Mutating a nanobody against RecX

The target was the regulatory protein RecX from Pseudomonadota: MRDLALAYAGRYATTAAKLKHYLQRKIRERGWANDDEPQVDGLIARFVELGYIDDEAFAEMRQRELLRRGYGARRVEQALHHAGVDSDRIDLPPPSESETRSAALAFARRRRLGPFGAEPPDPRTREKQLAALVRAGHDFEAARAMVDARSEEEAEEWAFGDGE

The starting nanobody, numbered sequentially along the chain, was: QVQLVESGGGVVQPGRSLRLSCAASGFDFGPFGEGWYRQAPGKQRELVAYIGIFTQKTRYADSVKGRFTISRDNSKNTMYLQMNSLKPEDTAVYYCARSKGYNFLGAYWGQGTQVTVSS

Structure prediction before any mutation:
């Protein structure tokens, strides 16, 4: 069991919850006869103590990675919840307004939305571009700010400006 | 490949201070944090202190809280461990580690530096 846990934790970005579910599934699949569930919890606690599992470190890097790739705060929250991270037990503030605005700009640049495309979007294309930003986890205000910007500079000023 | 080089170890009397340094060089795959581990004779290696490279959040083993301080100078790619009020129980080989991905499993390790606290 320890060797399975080491292989999993060394190969995959993981959390305590993901590792526990993996080991419980392997116990069922391989038919280990002992009552191994207390041993699973003990192994996970040991891995946390050794720094092999660190849900807070995982969450910090996952949030930063997703924002850098242009995903918004809603998508970040969903990803952490899906990974089994207990937000009550970690100290990770949600993305700041500045971070989410920068992420929306990064997404618009990467997907060539609004002013970053070859030409201004027609109404149907505009609707699809707004939906793409919303699916990426951005609120509607950020989606409109990116897609309806008249120029790349206007979008950038919205994202990096200090406001009015 | 990342190389880590520790320095600053030595022999000191109880109650004195030492400052360990860990200089990092080489290509990185995006580490999440750095830490100091120690291993005393006949004991398993333990995590002493951790610092997030980007967040600067720190964490300490209970046995060193209030006495040890981890810090980082990003411009020099160097991590430090300030060890105050040293006790004989702190005698160990100290290793710096840099995470490889999301944790220290398979981390990059320094060669170790000996810290000896004796009267």
């Amino acid at each position: 069991m320890r060797d399975l846990a080491l292989a999993y934790a060394g190969r995959y970005a993981t959390t305590a919850a993901k590792l526990k579910h993996y080991l419980q599934r392997k116990i069922r699949e391989r038919g280990w006869a002992n009552d191994d569930e207390p041993q699973v919890d003990g192994l996970i606690a040991r891995f946390v103590e050794l720094g092999y599992i660190d849900d807070e470190a995982f969450a910090e890097m996952r949030q930063r990675e997703l924002l850098r790739r242009g995903y918004g705060a809603r998508r970040v929250e969903q990803a952490l919840h899906h990974a089994g991270v207990d937000s009550d037990r970690i100290d990770l503030p949600p993305p700041s307004e500045s971070e989410t605005r920068s992420a929306a700009l990064a997404f618009a640049r990467r997907r060539r939305l609004g002013p970053f495309g070859a030409e201004p979007p027609d109404p149907r294309t505009r609707e699809k571009q707004l939906a793409a930003l919303v699916r990426a986890g951005h609120d509607f205000e950020a989606a409109r700010a990116m897609v309806d910007a008249r120029s790349e500079e206007e979008a950038e000023e919205w994202a990096f400006g200090d406001g009015e | 490949q990342v190389q880590l080089v520790e320095s600053g170890g030595g022999v000191v009397q109880p109650g004195r201070s030492l400052r360990l340094s860990c200089a990092a060089s080489g290509f990185d795959f995006g580490p999440f944090g750095e830490g100091w581990y120690r291993q005393a004779p006949g004991k398993q290696r333990e995590l002493v202190a951790y610092i997030g490279i980007f967040t600067q959040k720190t964490r300490y083993a209970d046995s060193v809280k209030g006495r040890f301080t981890i810090s980082r100078d990003n411009s020099k790619n160097t991590m430090y461990l300030q060890m105050n009020s040293l006790k004989p129980e702190d005698t160990a080989v100290y290793y710096c580690a840099r995470s490889k991905g999301y944790n220290f499993l398979g981390a990059y390790w320094g060669q170790g530096t000996q810290v000896t606290v004796s009267s």

All structures and binding effects below were computed rather than measured, so experiments might show something different.

1. The first mutant changed the binder's glycine 30 to tyrosine, phenylalanine 54 to isoleucine and asparagine 103 to aspartate. The starting design, which served as the reference, had no reliable placement on RecX, so the old residues' contacts were unknown. The mutations were expected to weaken binding. The mutant could not be placed reliably either, leaving no structural explanation.

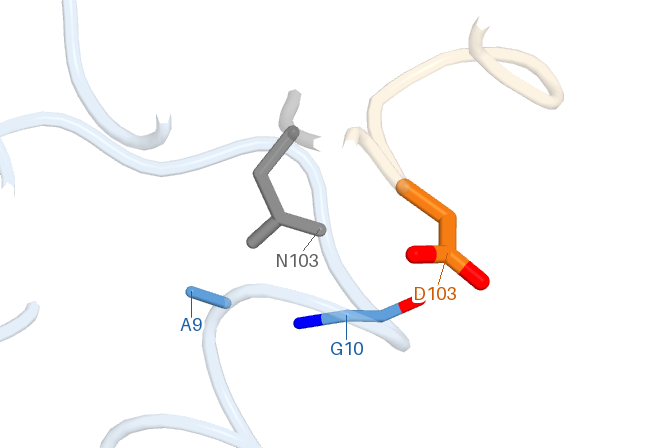
Asparagine 103 to aspartate near target Ala9 and Gly10, with the old binder overlaid on the new pose (old side chain gray, new orange, target blue). Throughout, dashed lines are the polar contacts of just the one model drawn; the text goes by what most predictions agree on, which may be fewer bonds.

2. Again from the starting design, phenylalanine 32 went to tyrosine, phenylalanine 54 to leucine and asparagine 103 to arginine. These mutations were predicted to impair binding. The binding geometry remained uncertain, so contacts could not account for the loss, and the reference stayed the same.

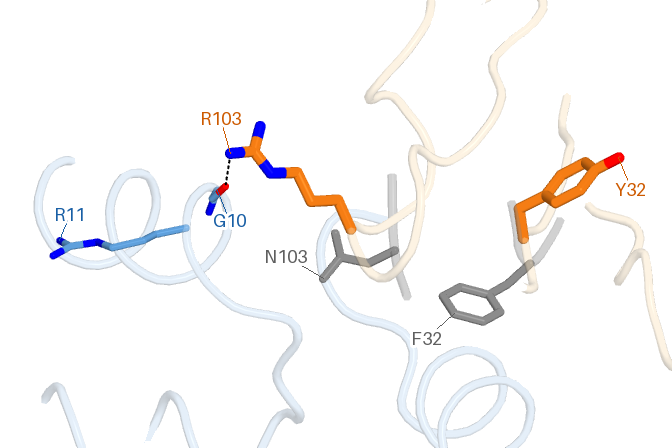
Asparagine 103 to arginine and phenylalanine 32 to tyrosine near target Gly10 and Arg11, with the old binder overlaid on the new pose.

3. This mutant changed glycine 52 to phenylalanine and phenylalanine 54 to tyrosine in CDR2, and glycine 106 to asparagine in CDR3. None had known partners. The binder's predicted hold on the target was much stronger, and this became the reference. Phe52 lay against target Glu56, Ala57 and Glu60, Tyr54 met target Arg64, and Asn106 hydrogen bonded to the target's Gly10 backbone. Side chains replacing the glycines may have anchored the loops to separate helices, though no mutation was tested alone.

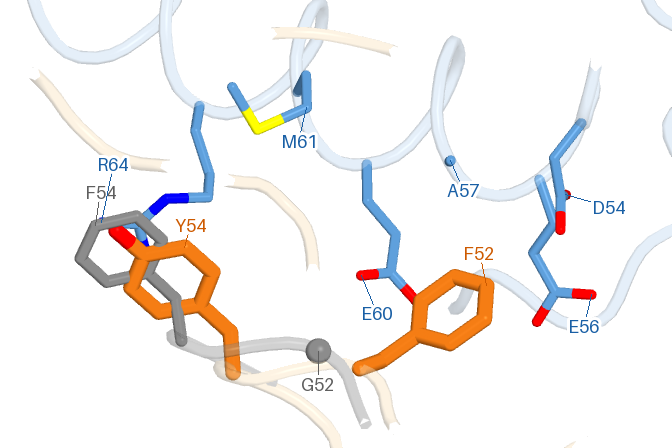
Glycine 52 to phenylalanine and phenylalanine 54 to tyrosine, with target Glu56, Ala57, Glu60 and Arg64.

4. In CDR3, glycine 101 went to phenylalanine, tyrosine 102 to methionine and phenylalanine 104 to lysine. Gly101 had grazed target Met61, while Tyr102 touched target Ala13, Phe58 and Met61 and hydrogen bonded to Glu65. Phe104 rested on target Gly51, their backbones hydrogen bonded. Predicted binding deteriorated sharply. No dependable pose remained, perhaps because bulk at 101 or charge at 104 disturbed the loop's fit.

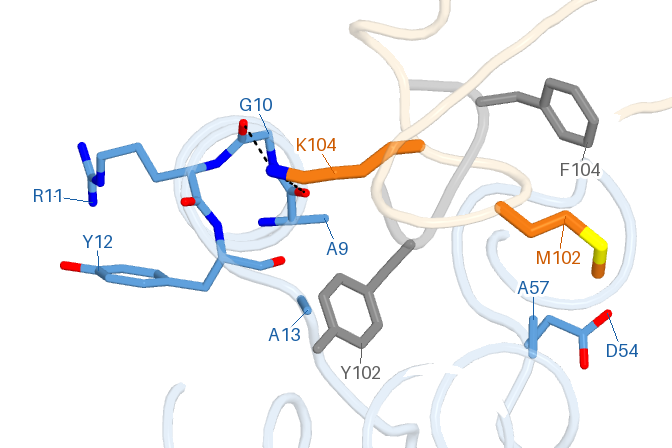
Tyrosine 102 to methionine and phenylalanine 104 to lysine, with target Ala9 through Ala13, Asp54 and Ala57.

5. The binder's phenylalanine 52 went to leucine, threonine 55 to isoleucine and leucine 105 to isoleucine. Phe52 had covered target Glu56, Ala57 and Glu60, Thr55 hydrogen bonded to Glu60, and Leu105 touched target Leu6, Ala9, Gly10 and Tyr52. Relative to the reference, the modelled interaction was weaker. Leu52 reached only Ala57, Ile55 touched Glu56 and Glu60 without a hydrogen bond, and Ile105 lost Leu6. Binder Lys57 also moved its salt bridge from target Glu60 to Asp91. A looser grip around Glu60 plausibly contributed.

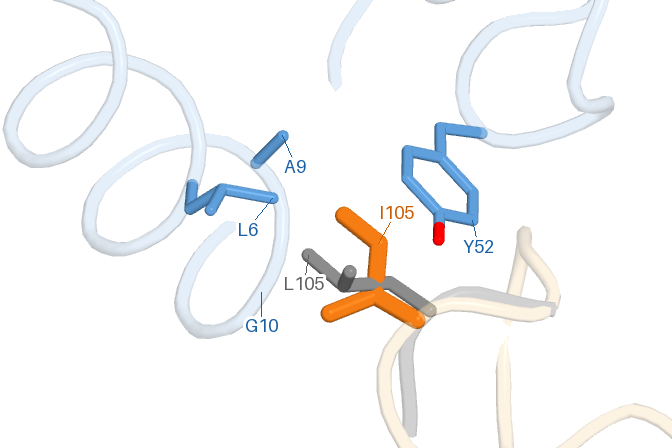
Leucine 105 to isoleucine, with target Leu6, Ala9, Gly10 and Tyr52.

6. This mutant changed the binder's glycine 101 to phenylalanine, asparagine 103 to valine and phenylalanine 104 to glutamine. Gly101 had sat by target Met61 and Phe104 on target Gly51, while Asn103 hydrogen bonded to the backbones of target Ala9 and Tyr52. The set was expected to weaken binding greatly. The binder could no longer be placed with confidence. Mutant 4 also introduced Phe101 and removed Phe104, making both suspects, and valine could not have supplied asparagine's side-chain hydrogen bonds.

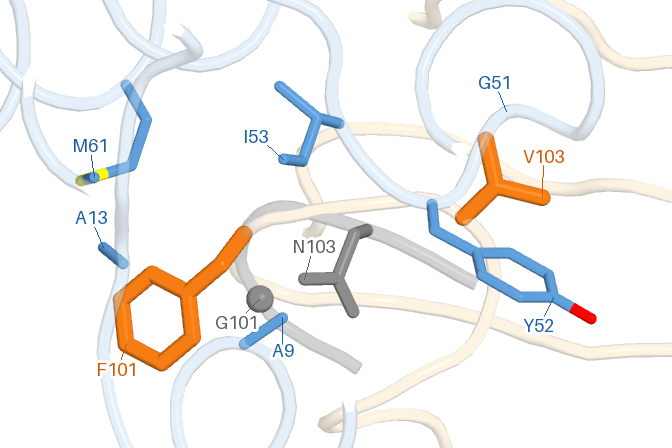
Asparagine 103 to valine and glycine 101 to phenylalanine, with target Ala9, Tyr52 and Met61.

7. The binder's glycine 33 went to leucine, threonine 55 to serine and tyrosine 102 to serine. Gly33 had lacked a consistent partner, Thr55 bonded to target Glu60, and Tyr102 reached target Ala13, Phe58, Met61 and Glu65. The mutations were predicted to improve binding, and all three were carried into the new reference. Leu33 met target Ala57, Ser55 kept the Glu60 bond, and Ser102 fitted against target Ala57, Phe58 and Met61, giving up Glu65. Binder Phe32 and Lys57 gained packing against Glu60, as did binder Tyr50 against target Asp54, although Leu105 lost target Leu6. Trimming 102 while filling out 33 may have seated this helix more snugly.

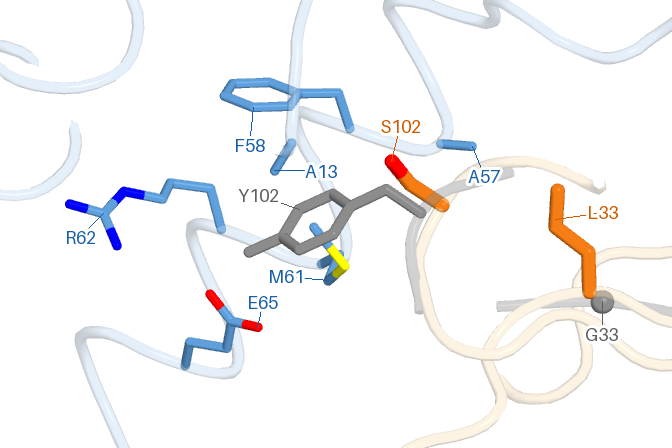
Tyrosine 102 to serine and glycine 33 to leucine, with target Ala57, Phe58, Met61 and Glu65.

8. In CDR2, tyrosine 50, serine 55 and lysine 57 each went to histidine. Tyr50 had hydrogen bonded to target Asp54 and Ser55 to target Glu60, while Lys57 formed salt bridges with target Glu56 and Glu60 and bonded to the Asp91 backbone. In this variant, the binder's computed hold was much weaker. The histidines hydrogen bonded to Asp54, Glu60 and Glu56 respectively, but the lysine's salt bridges vanished. Mostly neutral histidine was likely a poor substitute on such an acidic surface.

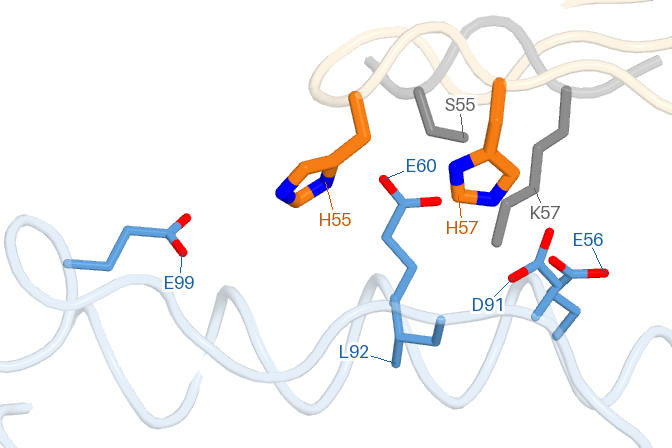
Lysine 57 to histidine and serine 55 to histidine, with target Glu56, Glu60 and Asp91.

9. This mutant changed the binder's phenylalanine 32 to tyrosine, serine 55 to threonine and serine 102 to histidine. Phe32 had touched target Ala57, Glu60 and Met61, Ser55 bonded to Glu60, and Ser102 met target Ala57, Phe58 and Met61. Modelled binding deteriorated. Tyr32 kept only Met61, Thr55 retained the bond, and His102 added target Ala13 and a bond to the Thr14 backbone. However, binder Asn103 and Asn106 lost their bonds to target Ala9 and Gly10, suggesting that the larger residue displaced CDR3.

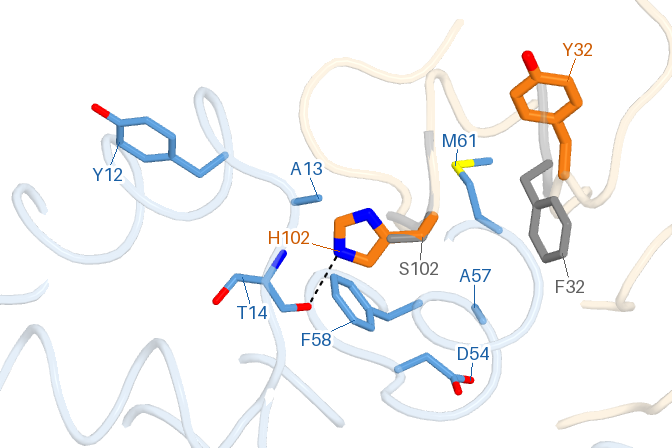
Serine 102 to histidine and phenylalanine 32 to tyrosine, with target Ala13, Thr14, Ala57 and Met61.

10. The binder's tyrosine 50 went to histidine, leucine 105 to phenylalanine and asparagine 106 to tyrosine. Tyr50 had bonded to target Asp54, Leu105 nestled among target Ala9, Gly10 and Tyr52, and Asn106 bonded to the Gly10 backbone. Relative to the reference, the predicted interaction was far weaker. No trustworthy pose emerged, so crowding by two aromatic rings near Gly10 was only a possible explanation.

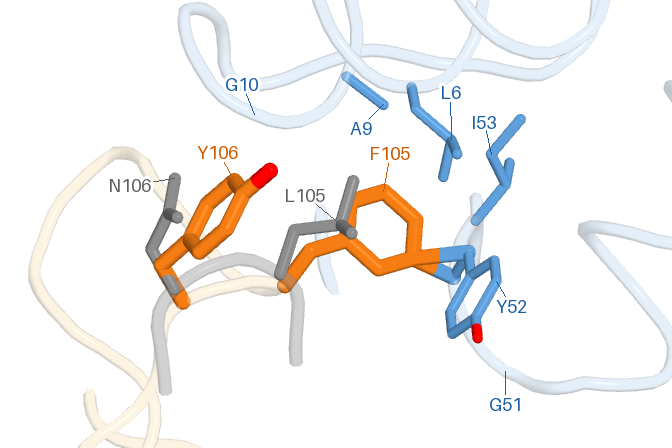
Leucine 105 to phenylalanine and asparagine 106 to tyrosine, with target Ala9, Gly10 and Tyr52.

11. This mutant changed the binder's tyrosine 54 to phenylalanine, lysine 57 to arginine and asparagine 103 to aspartate. Tyr54 had leaned on target Arg64, Lys57 bridged target Glu56 and Glu60, and Asn103 bonded to target Ala9 and Tyr52. The mutations were expected to weaken binding. Phe54 still met Arg64, but Arg57 lost Glu56, and Asp103 touched Tyr52 without hydrogen bonding. Aspartate lacks the amide that donates to backbone carbonyls, and arginine may have fitted less well despite keeping the charge.

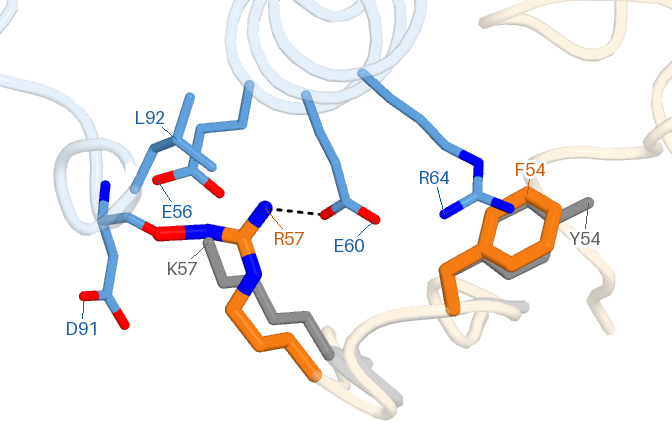
Lysine 57 to arginine and tyrosine 54 to phenylalanine, with target Glu56, Glu60 and Arg64.

12. The binder's phenylalanine 52 went to proline, phenylalanine 104 to leucine and asparagine 106 to serine. Phe52 had covered target Glu56, Ala57 and Glu60, while Phe104 and Asn106 bonded to target Gly51 and Gly10 respectively. The set was predicted to impair binding severely. All three replacements merely brushed the target, and binder Phe32 lost its packing too. The smaller side chains apparently could not keep the loops seated.

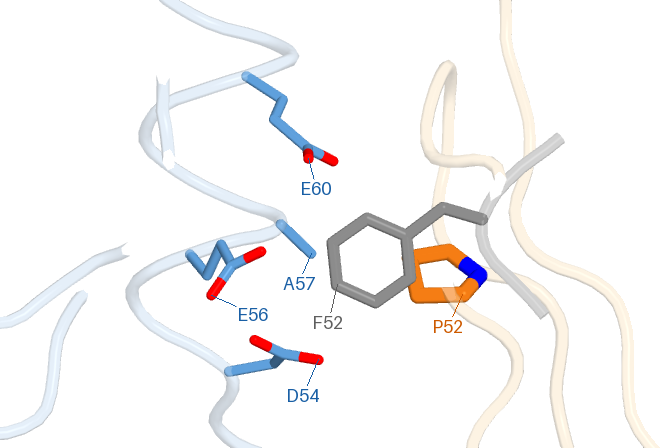
Phenylalanine 52 to proline, with target Asp54, Glu56, Ala57 and Glu60.

13. This mutant changed the binder's lysine 57 to histidine, arginine 59 to asparagine and asparagine 103 to tyrosine. Lys57 had paired with target Glu56 and Glu60, Arg59 with target Asp54 and Glu56, and Asn103 with the target backbone. The predicted hold was much weaker. His57 only hydrogen bonded to Glu56, and Asn59 found no lasting partner. Tyr103 touched target Tyr52, Ile53, Ala57 and Phe58 and bonded to the Thr14 backbone, but this seemingly could not repay the lost salt bridges and reduced packing elsewhere.

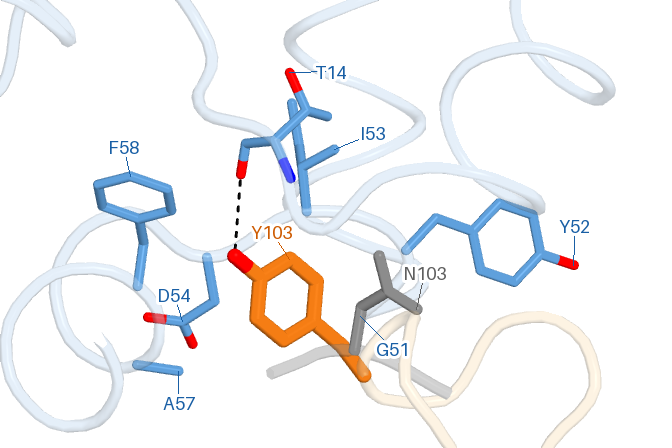
Asparagine 103 to tyrosine, with target Thr14, Tyr52, Ile53, Ala57 and Phe58.

14. The binder's leucine 33 went to proline, serine 55 to leucine and serine 102 to histidine. Leu33 had touched target Ala57, Ser55 bonded to target Glu60, and Ser102 met target Ala57, Phe58 and Met61. Computed binding deteriorated greatly. Pro33 lost contact, Leu55 touched Glu60 without bonding, and His102 shifted to target Ala9, Tyr12 and Ala13. Binder Phe32 and Phe52 also shed contacts, suggesting a retreat from the helix around Ala57.

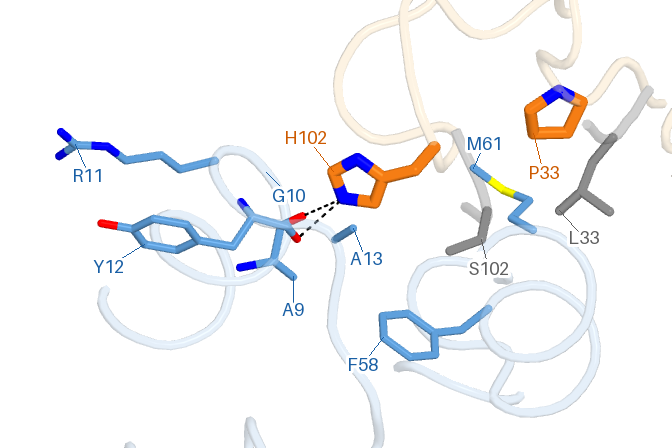
Serine 102 to histidine and leucine 33 to proline, with target Ala9, Tyr12, Ala13 and Phe58.

15. This mutant changed the binder's phenylalanine 32 to tyrosine, tyrosine 54 to glutamine and lysine 57 to histidine. Phe32 had touched target Ala57, Glu60 and Met61, Tyr54 met target Arg64, and Lys57 bridged target Glu56 and Glu60. Relative to the reference, the modelled interaction was far weaker. Tyr32 lay on Met61 and Arg64, Gln54 scarcely reached Arg64, and His57 kept only the bond to target Asp91. Binder Arg59 also lost its bridge to target Asp54, so poorer charge pairing again seemed a likely contributor.

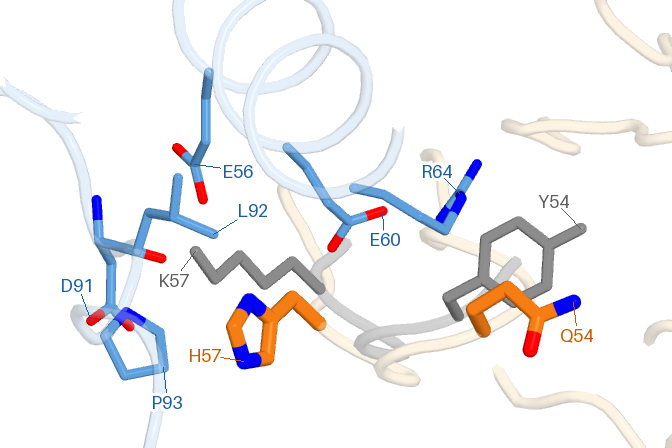
Lysine 57 to histidine and tyrosine 54 to glutamine, with target Glu56, Glu60, Arg64 and Asp91.

The best design was mutant 7, which included the mutations of mutant 3. It had a confidently modelled interface and was predicted to bind far better than the start.

Its sequence was: QVQLVESGGGVVQPGRSLRLSCAASGFDFGPFLEGWYRQAPGKQRELVAYIFIYSQKTRYADSVKGRFTISRDNSKNTMYLQMNSLKPEDTAVYYCARSKGSNFLNAYWGQGTQVTVSS

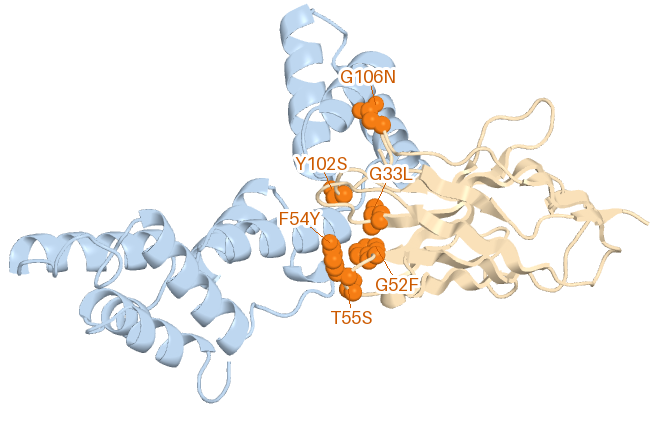
The final complex, with RecX pale blue, the binder pale orange and side chains that differ from the start as orange spheres.

The predictions favored a binder that combined charge pairing with close packing along target Asp54 to Arg64. Binder Lys57 and Arg59 supplied positive charge to target Asp54, Glu56 and Glu60, supported by hydroxyl groups on binder Tyr50 and Ser55. Aromatic rings at binder positions 32, 52 and 54, a leucine at 33 and a small serine at 102 covered the helix.

Around target Ala9, Gly10, Gly51 and Tyr52, the predictions favored hydrogen bonds to the backbone, made by binder Asn103, Asn106 and the main chain of Phe104, with aliphatic Leu105 packed alongside. Framework Tyr37 and Leu47 contacted target Leu50 but were never varied.

The predictions disfavored mutants with histidine at binder position 57 or 102, phenylalanine at 101, smaller residues at 52, or replacements at 103 through 106. Because mutations always came in threes, these preferences remained inferences, but extra contacts repeatedly failed to compensate when existing salt bridges or bonds to the target backbone were lost.